The target is an SH3 domain-containing protein from Sphingomonas.

Target sequence: MRIITPIALAAATLLPGSVGAQGAASRETVRCSFNDGPERACVFTDQASRNGAHRMTFTGPGIRVTFVGRANSGWWSGQLNGKPAMGFERNRGNTVFSTTDLGTRFAWWYARNAHGSY

Starting minibinder sequence: MSEEELKRKAGEVFAVVDALLDKGEITPEQVMEGVELMRRDRKEFREVISKAKSAEEVVEYLLRRLEEEKQ

All structures were predicted, and every binding outcome was computed from their interfaces rather than measured.

## Mutant 1: Met32→Phe

With Met32→Phe, in the binder's second helix, predicted affinity rose sharply. The methionine had rested against target Phe88 and Arg90, and the phenylalanine kept both contacts while also reaching Val96. Its broad, rigid ring probably covered this patch more fully. Elsewhere, binder Glu29 gained a salt bridge to target Arg90, and binder Met38 loosened from target Leu102. This mutant became the parent, the design on which further substitutions were made and judged.

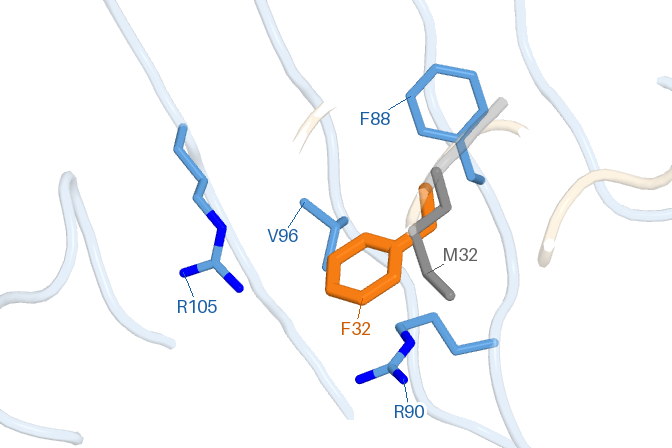
Met32→Phe beside target Phe88, Arg90, Val96 and Arg105, with the old side chain gray, the new one orange and target residues blue. Here and below, any dashes link polar atoms that lie close in one sampled model; a bond that most other predictions lack is treated as absent in the text.

## Mutant 2: Val17→Ile

Val17→Ile, in the first helix, left predicted affinity essentially unchanged. Both side chains are nonpolar and β-branched, and both lay against target Met86. The extra carbon found no new partner, and the parent kept its valine.

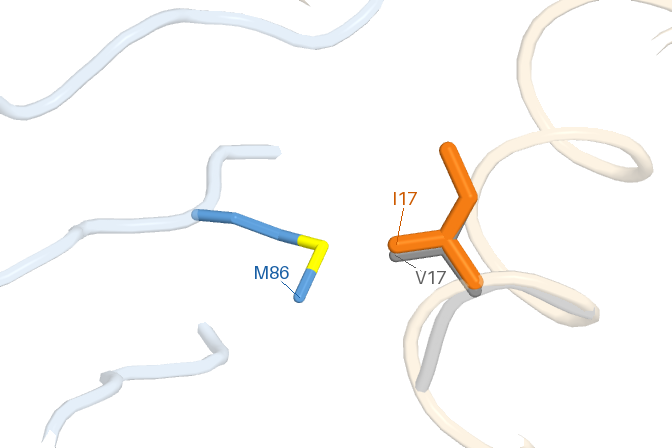
Val17→Ile next to target Met86, with the old binder superimposed on the new pose.

## Mutant 3: Arg39→Tyr

The modelled interface deteriorated severely with Arg39→Tyr. From the second helix, the arginine had formed a salt bridge with target Asp36, hydrogen-bonded to the backbone of target Leu102 and lain against target Arg105 despite their like charges. The mutant could not be placed reliably, so its contacts were unknown. A stiff, uncharged ring may have fitted poorly where a flexible chain had been.

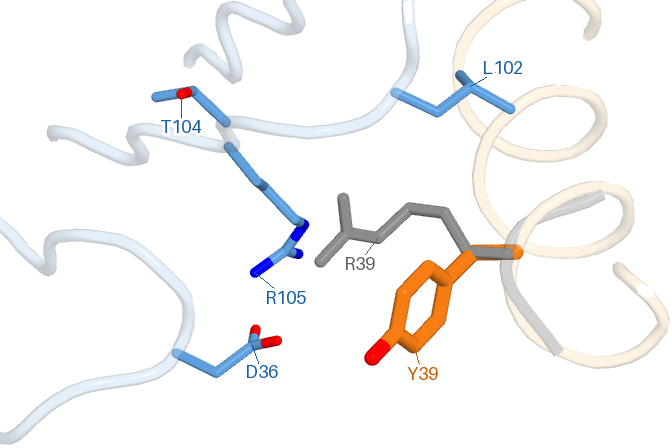
Arg39→Tyr overlaid on the parent's pose, with target Asp36, Leu102, Thr104 and Arg105.

## Mutant 4: Leu21→Phe

Leu21→Phe made the modelled interaction much weaker. In the parent, this first-helix leucine sat against target Trp75, whereas the mutant had no dependable binding arrangement. Since both residues are hydrophobic, size or shape was the likelier difficulty.

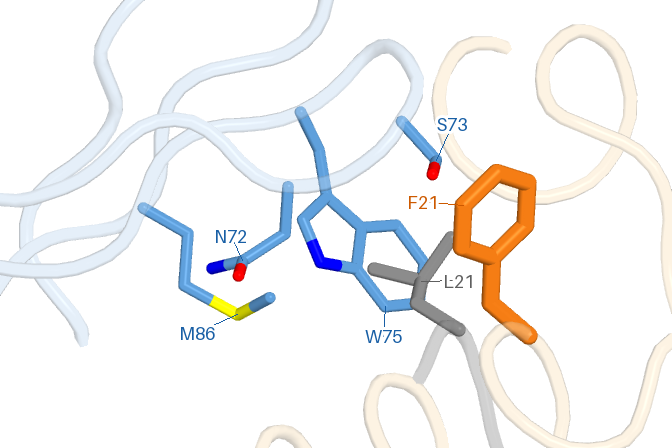
Leu21→Phe with target Asn72, Ser73, Trp75 and Met86.

## Mutant 5: Leu21→Pro

Predicted affinity fell steeply with Leu21→Pro, and the binder's position became uncertain. Proline lacks the reach that had brought leucine to target Trp75. It also cannot donate a backbone hydrogen bond, so it may have disturbed the helix itself.

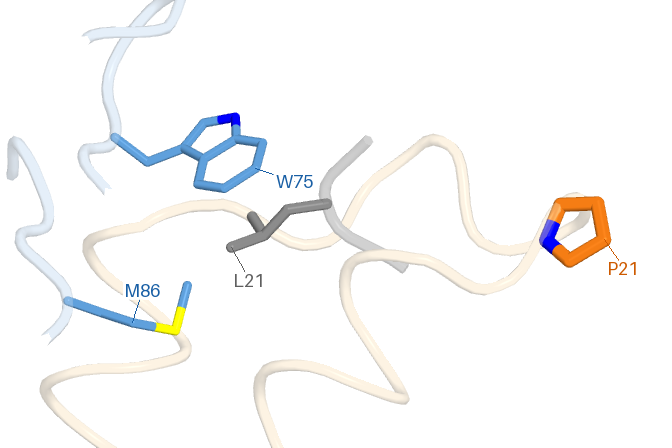
Leu21→Pro superimposed on the parent's pose, beside target Trp75 and Met86.

## Mutant 6: Leu21→Asp

After Leu21→Asp, the modelled interaction was far weaker. No trustworthy geometry emerged, but a short carboxylate would be expected to replace leucine poorly against target Trp75, because removing water from a charge is costly without a compensating partner.

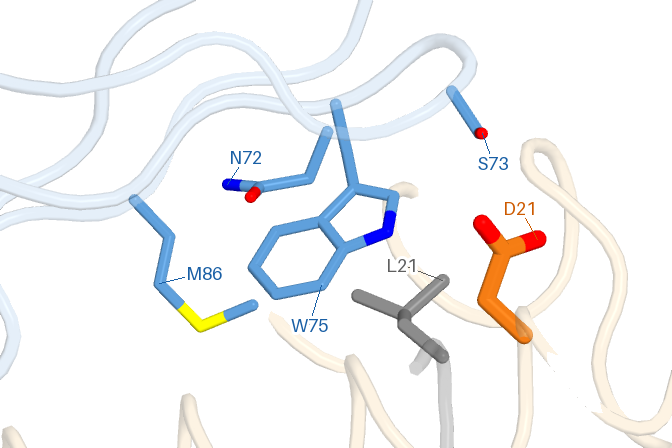
Leu21→Asp shown with target Asn72, Ser73, Trp75 and Met86.

## Mutant 7: Met38→Tyr

Met38→Tyr, in the second helix, lowered predicted affinity. The methionine had only grazed target Leu102, while the tyrosine pressed against it, as did binder Ala10. However, binder Val35 lost its contact with target Phe88. Making room for the ring may have shifted the helix, so that a local gain came at the expense of packing elsewhere. Methionine was retained.

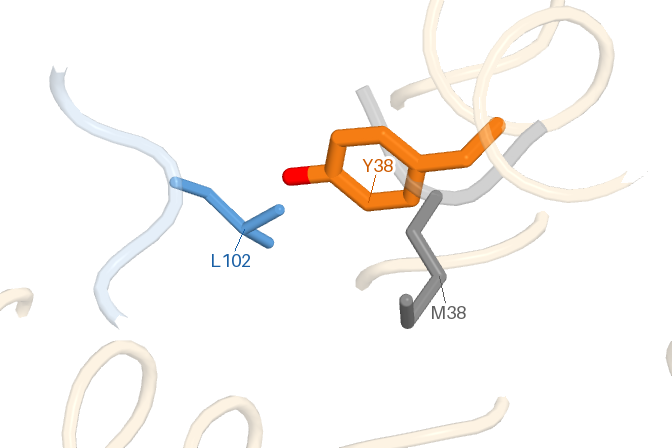
Met38→Tyr alongside target Leu102.

## Mutant 8: Phe32→Glu

With Phe32→Glu, the modelled interface deteriorated greatly. The ring had spanned target Phe88, Arg90 and Val96, and the mutant could not be positioned with confidence. Glutamate could in principle pair with that arginine, but would offer little to the two nonpolar residues.

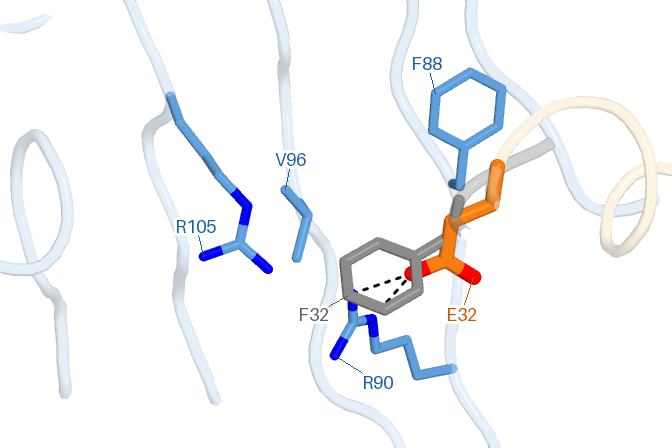
Phe32→Glu with target Phe88, Arg90, Val96 and Arg105.

## Mutant 9: Phe32→Gly/Glu36→Lys

The double substitution Phe32→Gly/Glu36→Lys brought a large fall in predicted affinity and left the binding mode unresolved. Glycine removed the aromatic side chain altogether, while lysine put a positive charge where glutamate had formed a salt bridge with target Arg105. Either could have been harmful, and their effects could not be separated.

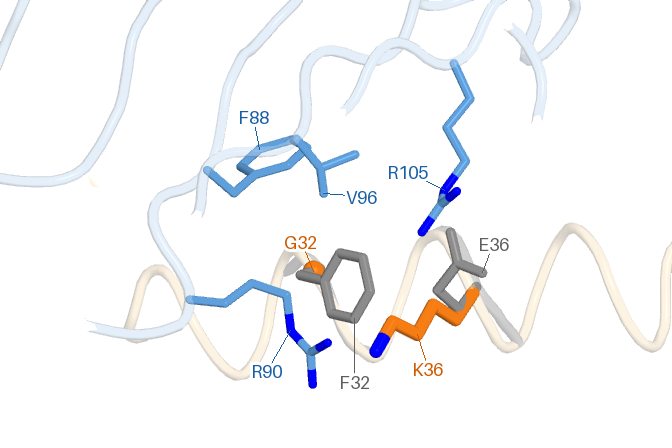
Phe32→Gly/Glu36→Lys overlaid on the parent's pose, with target Phe88, Arg90, Val96 and Arg105.

## Mutant 10: Gly11→Gln/Phe32→Asp

The modelled interaction became much weaker with Gly11→Gln/Phe32→Asp. In the first helix, where glycine had made no consistent contact, glutamine merely brushed target Pro84 and Thr100. The aspartate still met target Phe88 and formed a salt bridge with target Arg90, but it fell short of Val96, and binder Glu29 lost its own bridge to that arginine. One ion pair thus appeared to replace another while nonpolar coverage shrank, although the glutamine may also have contributed.

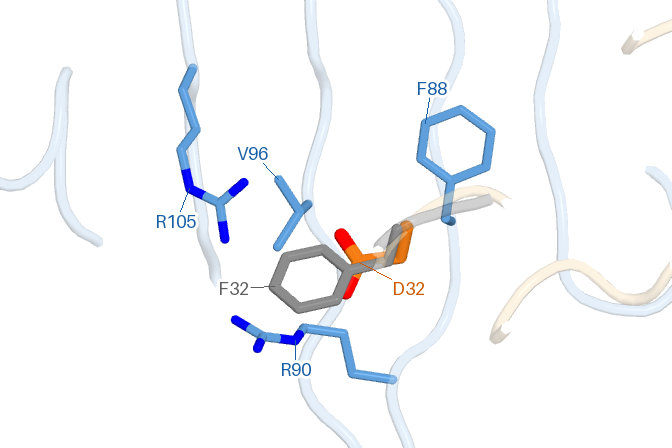
The Phe32→Asp substitution among target Phe88, Arg90, Val96 and Arg105.

## Mutant 11: Pro28→Ala/Glu36→Asn

Predicted affinity dropped sharply with Pro28→Ala/Glu36→Asn, both in the second helix. Proline had fitted against target Gly74, whereas alanine made only glancing contact with that residue and target Phe88. Asparagine exchanged the salt bridge and packing with target Arg105 for a hydrogen bond, and binder Glu29 packed less closely with target Arg90. These losses may have added up, but neither substitution was tested alone.

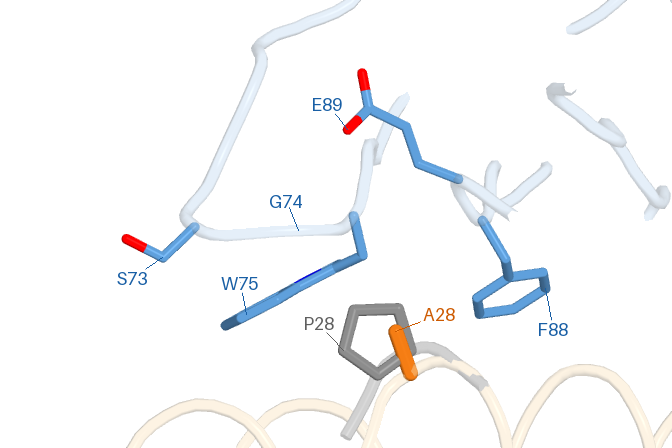
The Pro28→Ala substitution near target Ser73, Gly74, Trp75, Phe88 and Glu89.

## Mutant 12: Val31→Gly

Val31→Gly greatly improved the modelled interface. This second-helix valine had rested on target Phe88, which glycine scarcely reached. The gains lay elsewhere: binder Phe14, Val17 and Met38 now met target Ser98, Phe88 and Leu102, respectively, although binder Asp22 left target Trp75. Glycine usually costs helix stability, but here removing a branched side chain may have let both helices settle more snugly. This mutant became the parent, carrying Gly31 and Phe32.

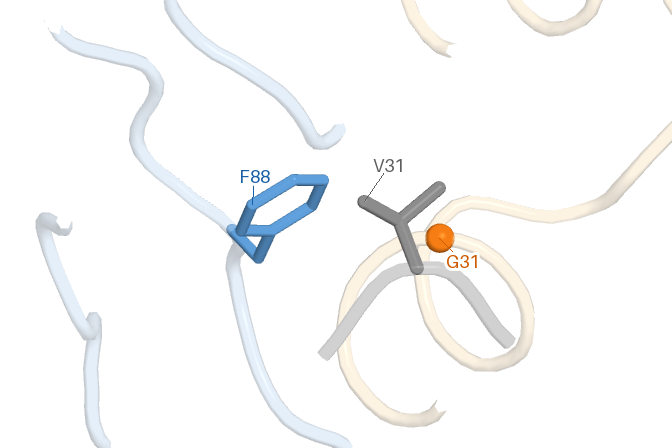
Val31→Gly beside target Phe88.

## Mutant 13: Phe14→Arg

A steep fall in predicted affinity followed Phe14→Arg. From the first helix, the ring had touched target Met86, Ser98, Thr100 and Leu102, of which arginine kept only Met86 and Thr100. Binder Asp18, Asp22 and Pro28 gained packing against target Trp75, but the hydrogen bond from Asp18 to it disappeared, and binder Phe45 parted from target Leu102. A charged chain seemed unable to fill the ring's place between the target's methionine and leucine.

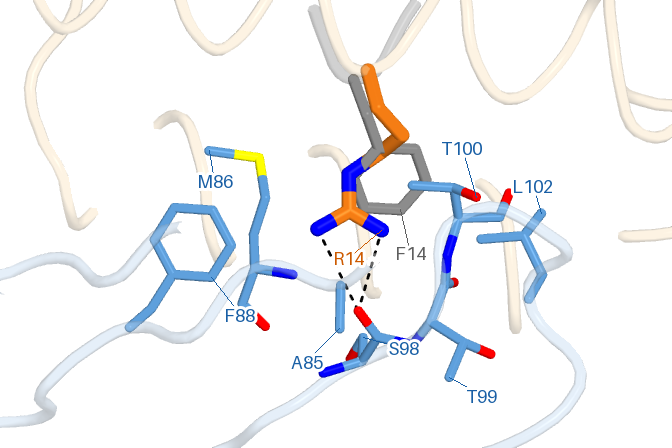
Phe14→Arg amid target residues including Met86, Phe88, Ser98, Thr100 and Leu102.

## Mutant 14: Leu21→Asp with Gly31

In the Gly31 parent, Leu21→Asp again made the modelled interaction far weaker. The parent's leucine still lay against target Trp75, and the mutant again lacked a reliable placement. The change at binder position 31 had apparently made this site no more tolerant of charge.

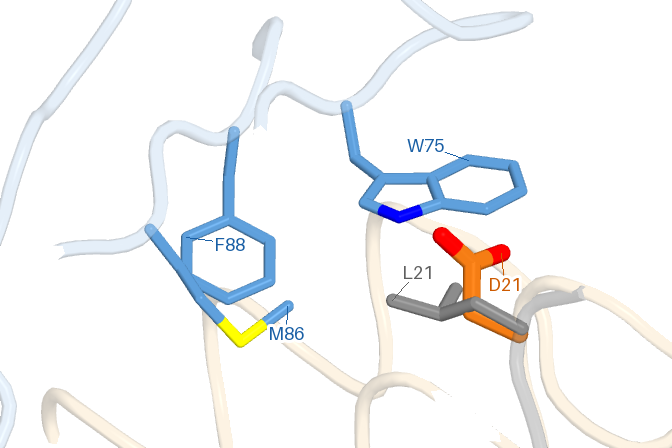
Leu21→Asp superimposed on the parent's pose, with target Trp75, Met86 and Phe88.

## Mutant 15: Leu21→Phe with Gly31

When Leu21→Phe was repeated in this parent, the modelled interface deteriorated severely. This time the contacts could be read: the ring kept target Trp75 and added Met86 and Phe88. Meanwhile, binder Phe14, Val17 and Phe45 lost their respective contacts with target Ser98, Phe88 and Leu102. The larger residue touched more of the target, but probably displaced other parts of the binder in doing so.

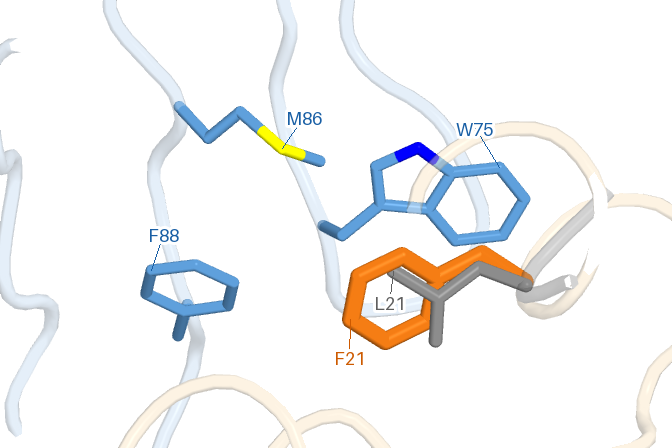
Leu21→Phe among target Trp75, Met86 and Phe88.

## Mutant 16: Arg39→Leu

Predicted affinity held about level with Arg39→Leu. Leucine gave up the hydrogen bond to the backbone of target Leu102, but lay against both that residue and target Arg105 without charge repulsion. Binder Phe14 and Leu21 also reached target Phe88, while binder Phe45 lost target Leu102. Gains and losses apparently balanced, and arginine was kept. In this parent it had no salt bridge with target Asp36 to lose, so the contrast with tyrosine could reflect the background as well as side-chain shape.

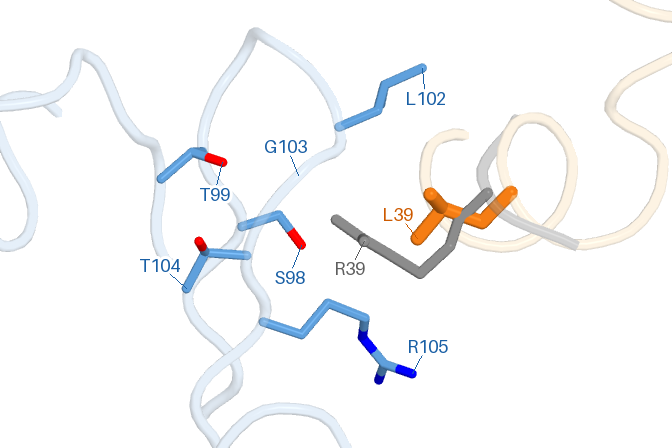
Arg39→Leu with target Ser98, Thr99 and Leu102 through Arg105.

## Mutant 17: Ala10→Leu/Glu36→Gly

With Ala10→Leu/Glu36→Gly, the modelled interaction grew stronger. The first-helix alanine had only skimmed target Thr100, whereas leucine extended to Asp101 and Leu102 in the same loop. Glycine gave up the salt bridge to target Arg105. Elsewhere, binder Phe14 and Leu21 gained target Phe88, and binder Phe32 gained target Thr95. Binder Glu29 lost its bridge to target Arg90, and binder Phe14 and Phe45 left target Ser98 and Leu102, respectively. The added packing plausibly outweighed these losses, though neither substitution could be credited alone. Both were carried forward.

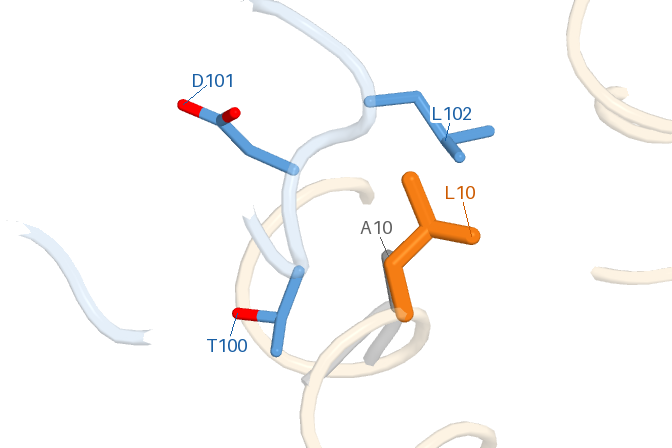
The Ala10→Leu substitution beside target Thr100, Asp101 and Leu102.

## Mutant 18: Leu21→Gln

Leu21→Gln caused a large drop in predicted affinity. Glutamine touched target Trp75 and Phe88 just as leucine had, so its own contacts did not explain the result. Binder Asp22 and Glu29 regained their interactions with target Trp75 and Arg90, respectively. However, binder Val17 moved from target Phe88 to Met86, binder Phe14 also left Phe88, and binder Phe32 left target Thr95. A polar amide against these aromatic rings may have unsettled the surrounding packing.

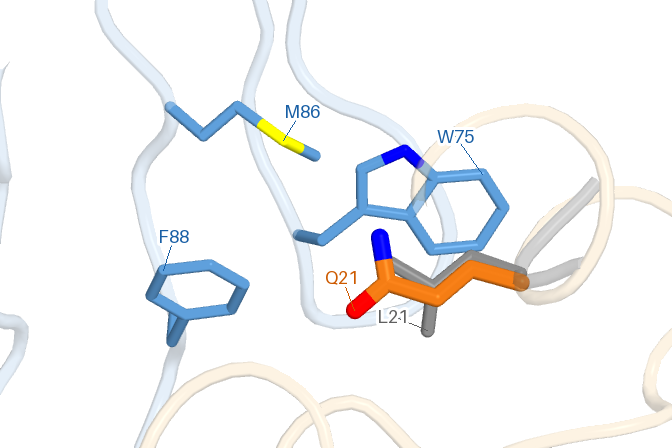
Leu21→Gln with target Trp75, Met86 and Phe88.

## What the target wants from a binder

The best design in the series was mutant 17, which differed from the start by Ala10→Leu/Val31→Gly/Met32→Phe/Glu36→Gly. Its predicted affinity was far above that of the starting design, and its interface was modelled with confidence.

Final sequence: MSEEELKRKLGEVFAVVDALLDKGEITPEQGFEGVGLMRRDRKEFREVISKAKSAEEVVEYLLRRLEEEKQ

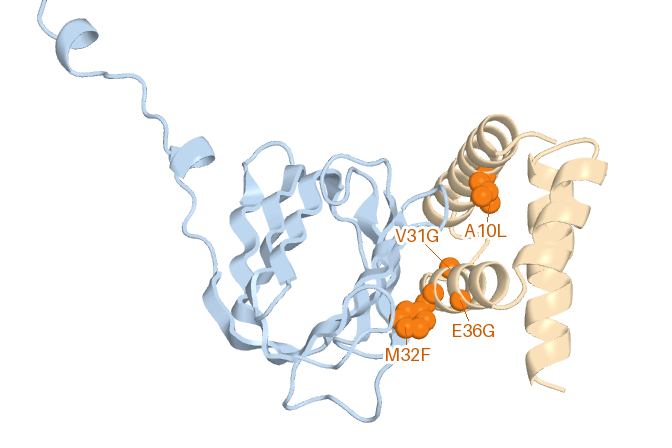
The whole final complex, with the target pale blue, the binder pale orange and side chains that differ from the start as orange spheres.

The predictions favored closely fitted hydrophobic side chains over the target strands bearing Trp75, Met86, Phe88 and Val96. On the binder, this meant aromatic rings at positions 14 and 32, leucine at 21, and valine or isoleucine at 17. Glycine was strongly preferred to valine at 31, probably because it left room for the others to pack.

Around this core, binder Leu10 and Met38 covered target Leu102, while binder Arg39 and Arg42 hydrogen-bonded to its backbone. Binder Pro28 rested on target Gly74, and binder Asp18 engaged target Arg70 and Trp75, though neither Asp18 nor Arg42 was varied. Some polar contacts appeared negotiable: leucine could stand in at binder position 39, and the salt bridge from position 36 was dispensable when Leu10 was introduced alongside.

The predictions disfavored charge in place of the binder's rings at 14 and 32, and every replacement tried for Leu21, whether larger, polar, charged or helix-breaking. Tyrosine at 38 or 39 was also unfavorable. Overall, they favored nonpolar side chains large enough to cover their own patch of the target without displacing the binder's other contacts.